User: The target is an Actinomycetota DNA topoisomerase (ATP-hydrolyzing), possibly a single domain.

Target sequence: MTDDVRRAKDRLLHNLRLQEHVFAGVAAALPRWLEVCGAVAESEDRADAVARVGALLDLDAEQATAVLDLQVRRFSRGERADIDEQLAELRQQIDAVDLGV

Starting nanobody: QVQLQESGGGLVQAGDSLRLSCAASGRTYTISAMGWFRQAPGKEREFVAGIRSTGTKTHYADFVKGRFTISRDNVKNTVYLQMNSLKPEDTAVYYCAAGMFFSTATNPENLDYWGQGTQVTVSS

Co-folded model of the target and the binder:
Amino acid sequence: MTDDVRRAKDRLLHNLRLQEHVFAGVAAALPRWLEVCGAVAESEDRADAVARVGALLDLDAEQATAVLDLQVRRFSRGERADIDEQLAELRQQIDAVDLGV
Amino acid sequence: QVQLQESGGGLVQAGDSLRLSCAASGRTYTISAMGWFRQAPGKEREFVAGIRSTGTKTHYADFVKGRFTISRDNVKNTVYLQMNSLKPEDTAVYYCAAGMFFSTATNPENLDYWGQGTQVTVSS
Repeated sequence: MTDDVRRAKDRLLHNLRLQEHVFAGVAAALPRWLEVCGAVAESEDRADAVARVGALLDLDAEQATAVLDLQVRRFSRGERADIDEQLAELRQQIDAVDLGV
Repeated sequence: QVQLQESGGGLVQAGDSLRLSCAASGRTYTISAMGWFRQAPGKEREFVAGIRSTGTKTHYADFVKGRFTISRDNVKNTVYLQMNSLKPEDTAVYYCAAGMFFSTATNPENLDYWGQGTQVTVSS
């Protein structure tokens, strides 16, 4: 494996893991959107909202920021369909790249 | 903050092929799906094809099945639309679009980012 191939693999894995980490946070928020809205309604500004959502859902700042960037319509049951499938497929991509397959 | 840039449009004759490209940049890790829409003069924008970035699932409008193929290069964050057997009816501006966080590419209301469009003109 050449250094260029290894660096390309490492960049792809990094991006996939970042995507999976953030998507997992959003997935945790979607079924609890009323709680999320409540936390935001009590906040003073965006930074406070990020902190409150992070504390509520045990998320880091990047994940909590992604939750705040969602349009409210994303919380509907129809929009939440397929979440588990998409997460499973993303995790399969990570495994395939990590194992060299 | 995602930017989409289409390319590959042009003027061709009926029966010809074209490949459109759409390169995504910025916070591309937020994208769950990308797709193509088209709009002919005086008509509503319509779905053409879509692909998930979280997997390989694809969807096609009925009018383009069998003639167009959507694909994705995960390393380049680029989506392609291979258009074969082009007809004058395919003449339109083709737009790339992307959705964030579990959105799919089939409903324009769920798409968060749009490219500027690329013209495809098919002469008889």

Expert: All structures and binding effects discussed here are computed predictions, not measurements.

User: What does the nanobody edit F101L do?

Expert: Predicted affinity decreases. In CDR3, F101 lies against a hydrophobic target patch of V22, F23, V26, A66 and L70. Leucine keeps only F23 and V26, probably filling the space less well than the ring. The neighbouring binder residue F102 also loses target F23 and Q86.

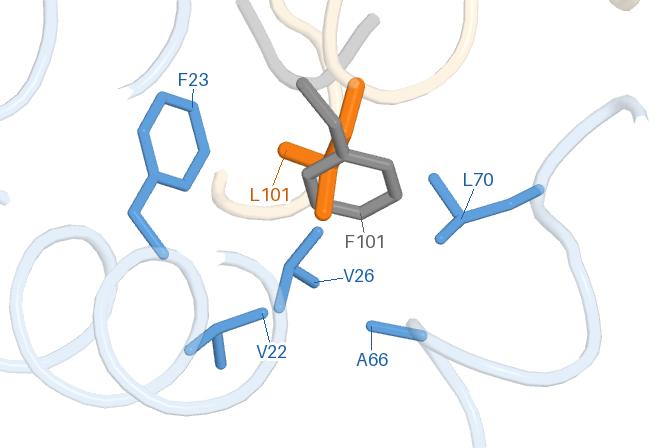
F101L near target V22, F23, V26, A66 and L70, with the old side chain gray, the new one orange and target residues blue. Throughout, dashed lines are the polar contacts of just the one model drawn; the text follows the consensus of the predictions, so the two can differ.

User: And F101I instead?

Expert: It ranks lower than the parent, the best design so far. Isoleucine retains target V26 and L70 but trades V22, F23 and A66 for R74 and I83. Hydrophobicity alone apparently cannot replace the ring.

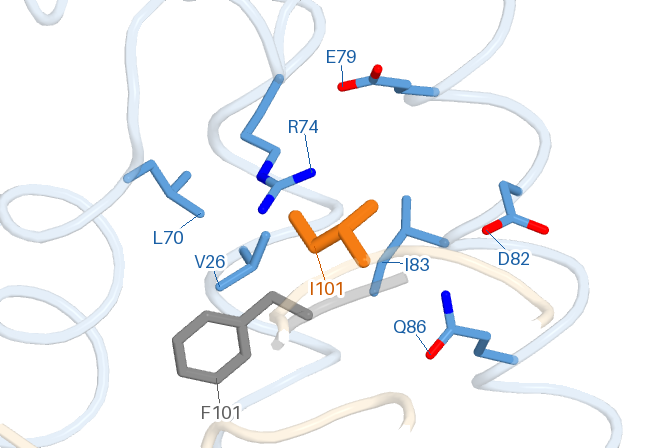
F101I with target V26, L70, R74 and I83.

User: What about T54V with M100I?

Expert: The modelled interaction gets much weaker. In the parent, CDR2's T54 meets target F23 and hydrogen-bonds to Q86, while CDR3's M100 only grazes target D69 and R74. The variant cannot be placed reliably, so contacts cannot explain the loss.

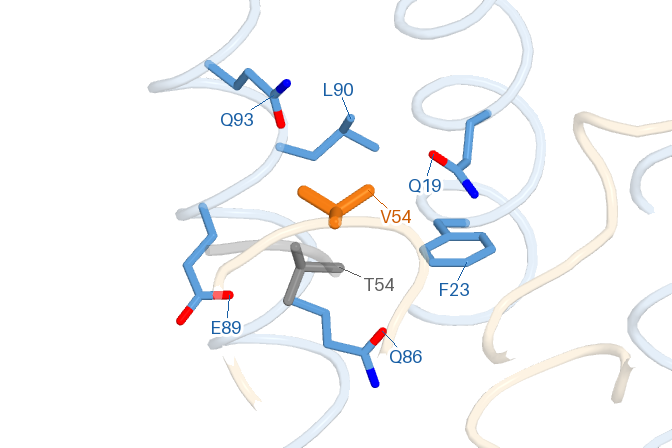
T54V with target F23, Q86, L90 and Q93.

User: How do F101L, S103G and D112N fare together?

Expert: These CDR3 edits are expected to reduce affinity. L101 misses target V22, position 103 exchanges its hydrogen bond to target R74 for a backbone bond to D82, and neutral N112 loses the salt bridge to R74. The added edits do not rescue F101L.

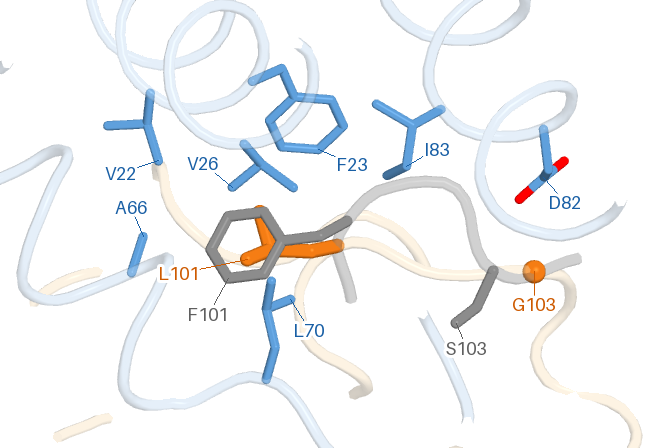
F101L and S103G with target F23, V26, L70 and D82.

User: What happens with K57E, F102Y and N110T?

Expert: The combination is predicted to be damaging. In CDR2, K57's salt bridge to target E85 gives way to a glutamate near target E89, where repulsion is likely. In CDR3, Y102 loses phenylalanine's hydrophobic contacts, including target F23, V26 and I83, and T110 lacks the hydrogen bond to target R73. Any of these could contribute.

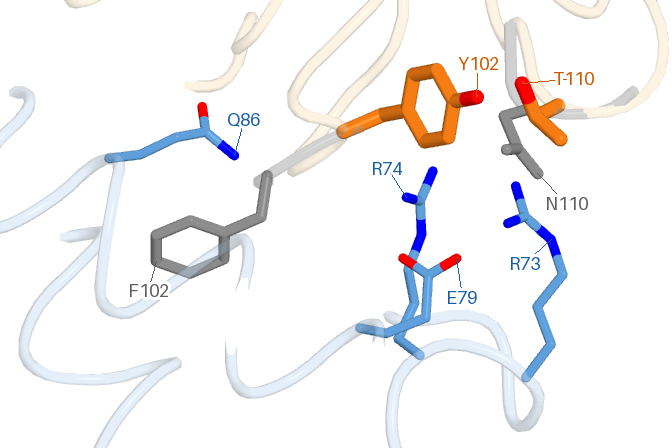
F102Y and N110T with target R73, R74, E79 and Q86, the parent overlaid on the new pose.

User: And S53K with S103H?

Expert: Predicted affinity increases, making this the parent. H103 gives up serine's hydrogen bond to target R74, but rests against D82, makes a backbone bond to it and hydrogen-bonds to E85. Histidine may suit this acidic stretch as a longer hydrogen-bond donor. CDR2's K53 loses the backbone bond to target Q93.

The interface also rearranges: binder M100 settles onto target F23 and V26 as binder F101 leaves target V22 and F23. Neither edit can be credited alone.

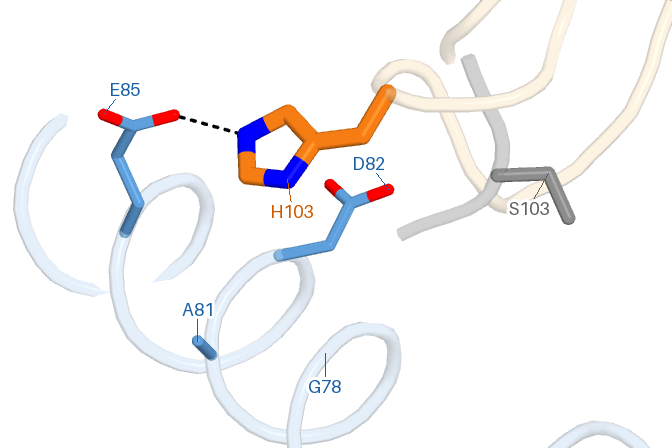
S103H with target G78, D82 and E85, the previous parent overlaid on the new pose.

User: What do S32L, M100I and H103R do to this parent?

Expert: Predicted affinity decreases sharply. CDR1's S32 and CDR3's M100 both engage target F23 and Q86 in the parent, while H103 holds target D82 and E85. No dependable complex emerges for the variant. M100I recurs from another large loss, which is suggestive but does not isolate it.

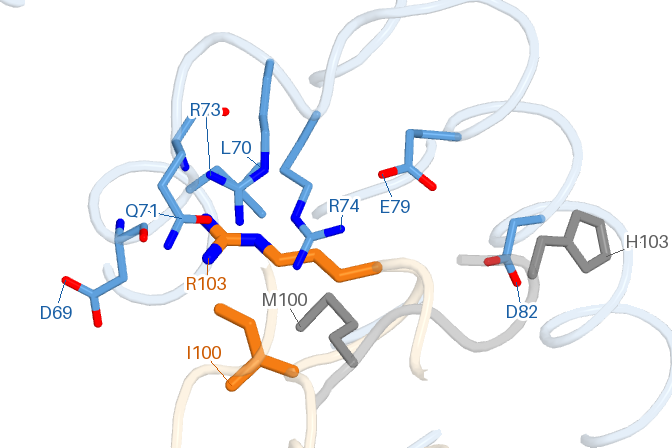
M100I and H103R with target L70, R74, E79 and D82, the variant overlaid on the parent's pose.

User: How about T104V with D112N?

Expert: The pair ranks far lower. In CDR3, V104 sets a nonpolar group against target E79, which threonine only brushed, and N112 loses a hydrogen bond to target Q71. Binder H103 also loses its backbone bond to target D82. These costs may outweigh new contacts, such as binder R52's salt bridge to D82.

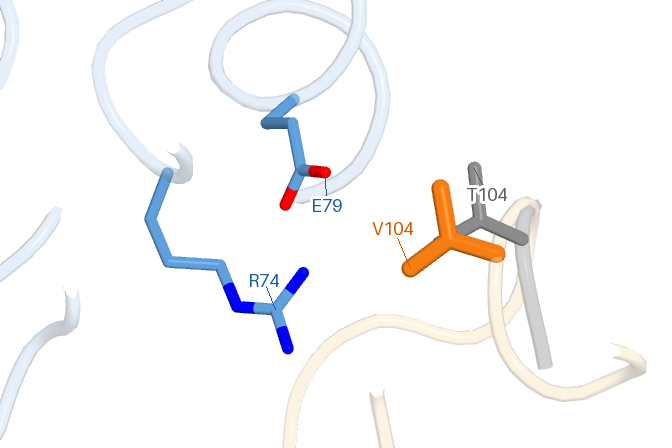
T104V with target R74 and E79.

User: What does F102H do?

Expert: The modelled interaction weakens greatly. The parent's F102 makes a backbone bond to target D82, whereas histidine meets R74 and hydrogen-bonds to E79. Binder M100 loses target V26 and I83 while binder F101 moves onto target F23 and V26, suggesting that F102 helps maintain the loop's arrangement.

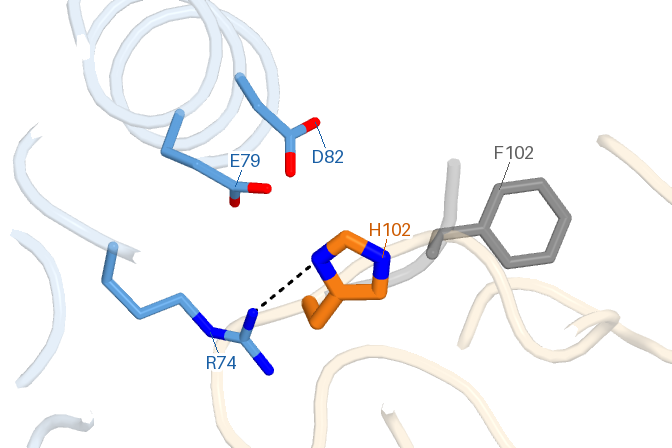
F102H with target R74, E79 and D82, the parent overlaid on the new pose.

User: And T30I?

Expert: It is predicted to be tolerated, ranking about level, and the parent stays. Either side chain at this CDR1 position only skims target V22 and F23, which probably explains the indifference.

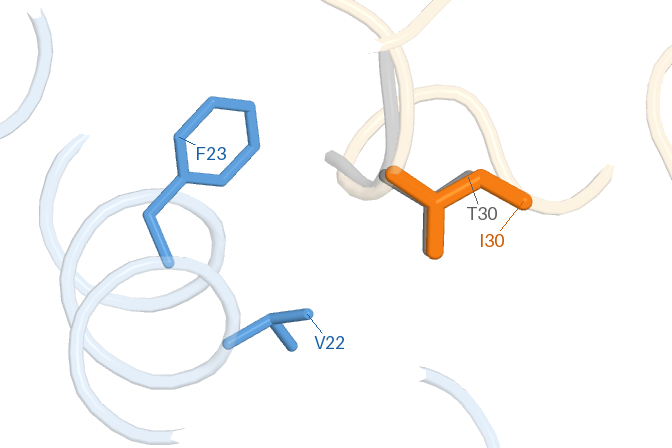
T30I with target V22 and F23.

User: What comes of a round with S32Q, T104L and N110S?

Expert: It is expected to reduce affinity greatly. In the parent, S32 hydrogen-bonds to target Q86, T104 lies at the interface's edge, and N110 bonds to target R73 and R74. Glutamine might crowd its site and serine might fall short, but the variant's placement is too uncertain to tell.

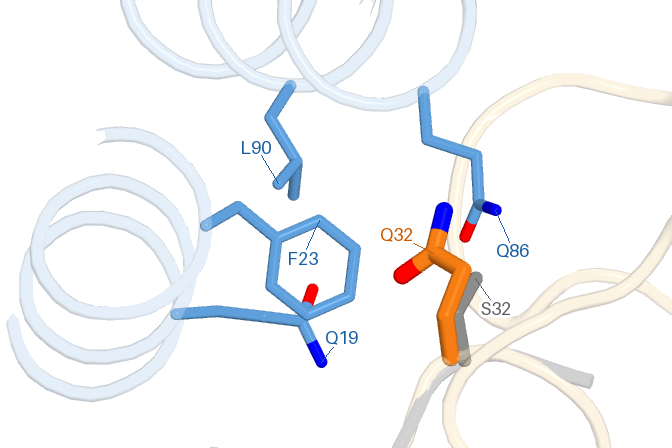
S32Q with target Q19, F23, Q86 and L90.

User: What about Y29G, I31N and S32K?

Expert: These CDR1 edits are predicted to be severely damaging. The parent's Y29 lies along target L18, Q19 and V22 and hydrogen-bonds to E62, while its I31 makes a backbone bond to Q19. Glycine removes the ring and lysine adds bulk at 32, though without a credible complex the cause remains open.

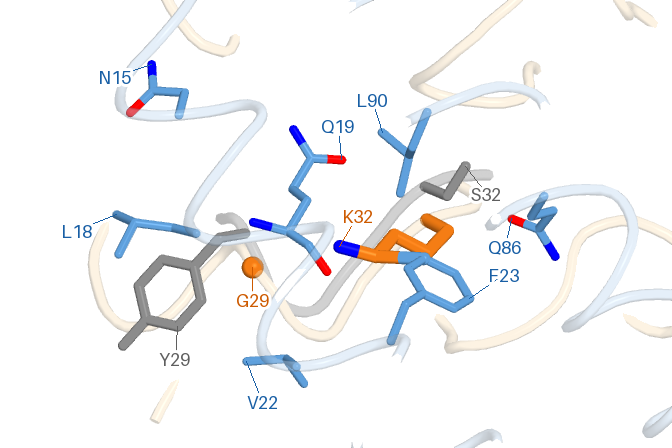
Y29G and S32K with target L18, Q19, V22, F23 and Q86.

User: And R52M, T54Q and T104H?

Expert: Predicted affinity decreases steeply. In CDR2, methionine forfeits R52's salt bridges to target E85 and E89. Q54 gains a hydrogen bond to target Q19, as H104 does to target E79, but binder M100 loses target I83 and its backbone bond to Q86. The new bonds apparently do not compensate.

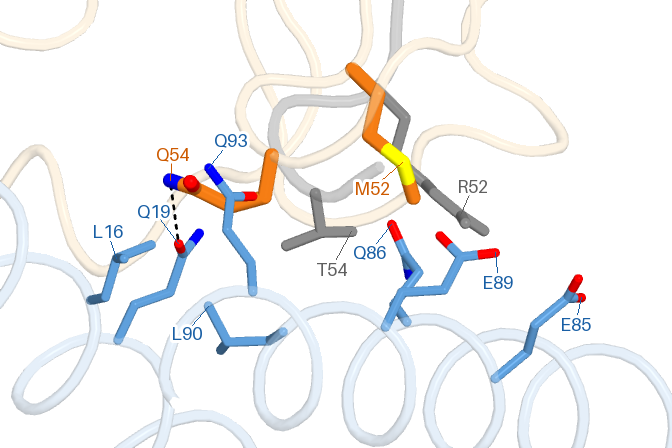
T54Q and R52M with target Q19, E85, E89 and L90.

User: How does Y29R fare alone?

Expert: It ranks far lower. Arginine could in principle pair with target E62, yet no trustworthy binding mode appears. This single edit suggests that tyrosine's fit against target L18, Q19 and V22, with its bond to E62, matters more than complementary charge.

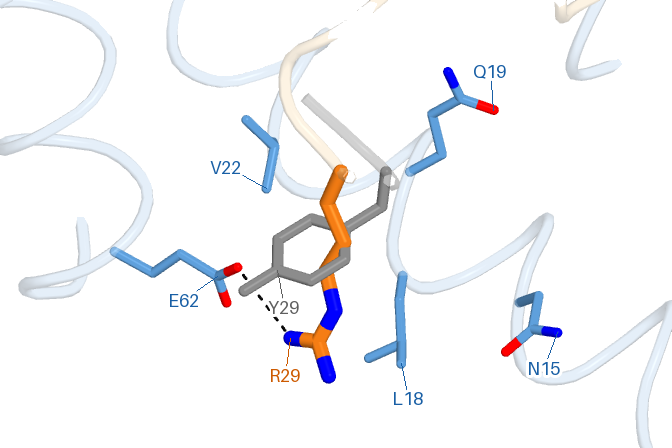
Y29R with target L18, Q19, V22 and E62.

User: What about Y29L with S32Y?

Expert: The modelled interaction gets far weaker. Leucine cannot supply Y29's hydrogen bond to target E62, and tyrosine at 32 may be too large beside target F23 and Q86. Both are inferences, since the variant's position is unresolved.

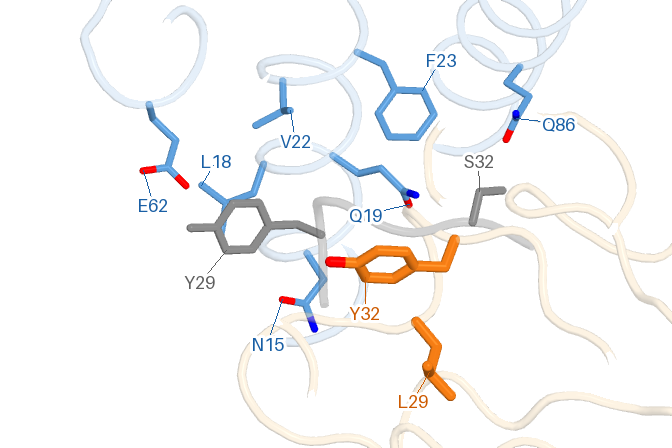
Y29L and S32Y with target Q19, F23, E62 and Q86, the variant overlaid on the parent's pose.

User: What happens with T30I, S32G and T54V?

Expert: They are expected to enhance affinity, and all three enter the parent. I30 still just grazes target V22 and F23, and G32 gives up serine's hydrogen bond to target Q86. V54 lies against target E89, L90 and Q93, where threonine met only L90. Binder H103 also gains target G78 and E79.

Since T30I alone is neutral, extra room at 32 or a snugger fit at 54 may be responsible. Valine's acceptance here casts more suspicion on M100I in their earlier pairing, although the parent differs.

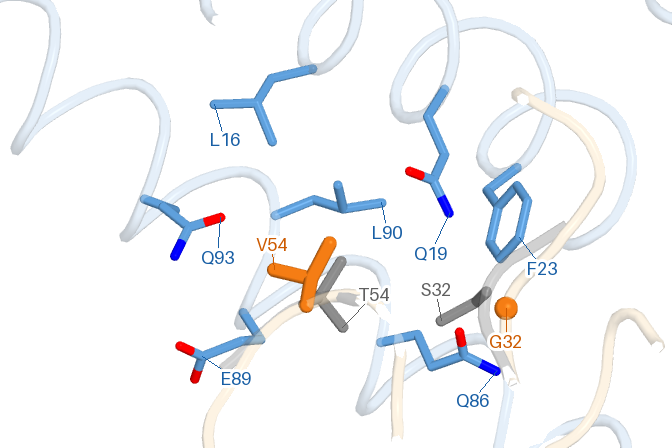
T54V and S32G with target F23, Q86, E89, L90 and Q93.

User: And R52N?

Expert: The modelled interaction gets stronger, and the edit is kept. Arginine's salt bridge to target E85 and contact with Q86 give way to a hydrogen bond to E89. Binder K53 now bonds to target Q19, binder K57 forms a salt bridge with target E89, and binder H103 leaves target G78 and E79 to bond with E85. The shorter polar side chain may let its neighbours settle more favorably.

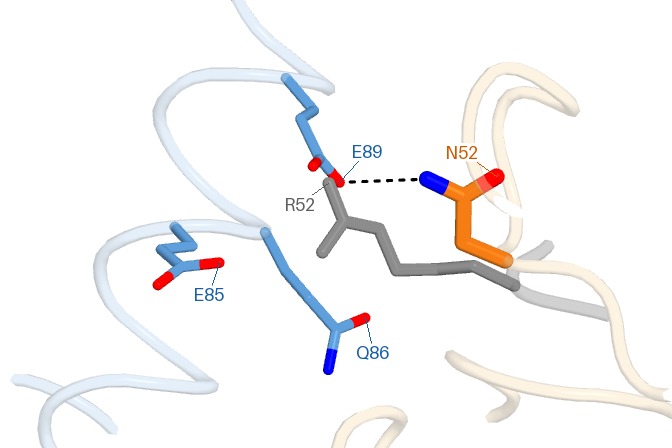
R52N with target E85, Q86 and E89.

User: Which design is best overall?

Expert: The one carrying T30I, S32G, R52N, S53K, T54V and S103H. It ranks far higher than the start, and its interface is predicted with confidence.

Final sequence: QVQLQESGGGLVQAGDSLRLSCAASGRTYIIGAMGWFRQAPGKEREFVAGINKVGTKTHYADFVKGRFTISRDNVKNTVYLQMNSLKPEDTAVYYCAAGMFFHTATNPENLDYWGQGTQVTVSS

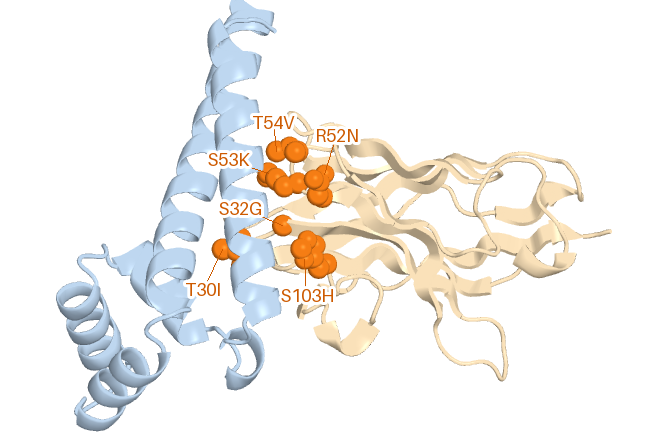
The final complex, with the target pale blue, the binder pale orange and side chains that differ from the start as orange spheres.

User: What does this target want from a binder?

Expert: The predictions favor hydrophobic contacts bordered by polar ones. Binder Y29 covers target L18, Q19 and V22 and bonds to E62. Flexible M100 covers target F23, V26, L70 and I83, with binder F101 alongside. Phenylalanine is also preferred at 102, although its final contact is a backbone bond to target D82.

Around these, the target's acidic residues suit positive charges and hydrogen-bond donors: binder R27 for target E62 and D69, and binder N52, K57 and H103 for the target's D82, E85 and E89 stretch. Binder N110 holds target R73 and R74, while binder K53 and the I31 backbone engage target Q19. The best design also pairs a tiny residue at 32 with a compact hydrophobic one at 54.

The predictions argue against the single replacements tried at binder Y29, F101 and F102. With less certainty, because the edits come in combinations, they also disfavor bulk at 32, isoleucine at 100, negative charge at 57, and replacing T104, N110 or D112.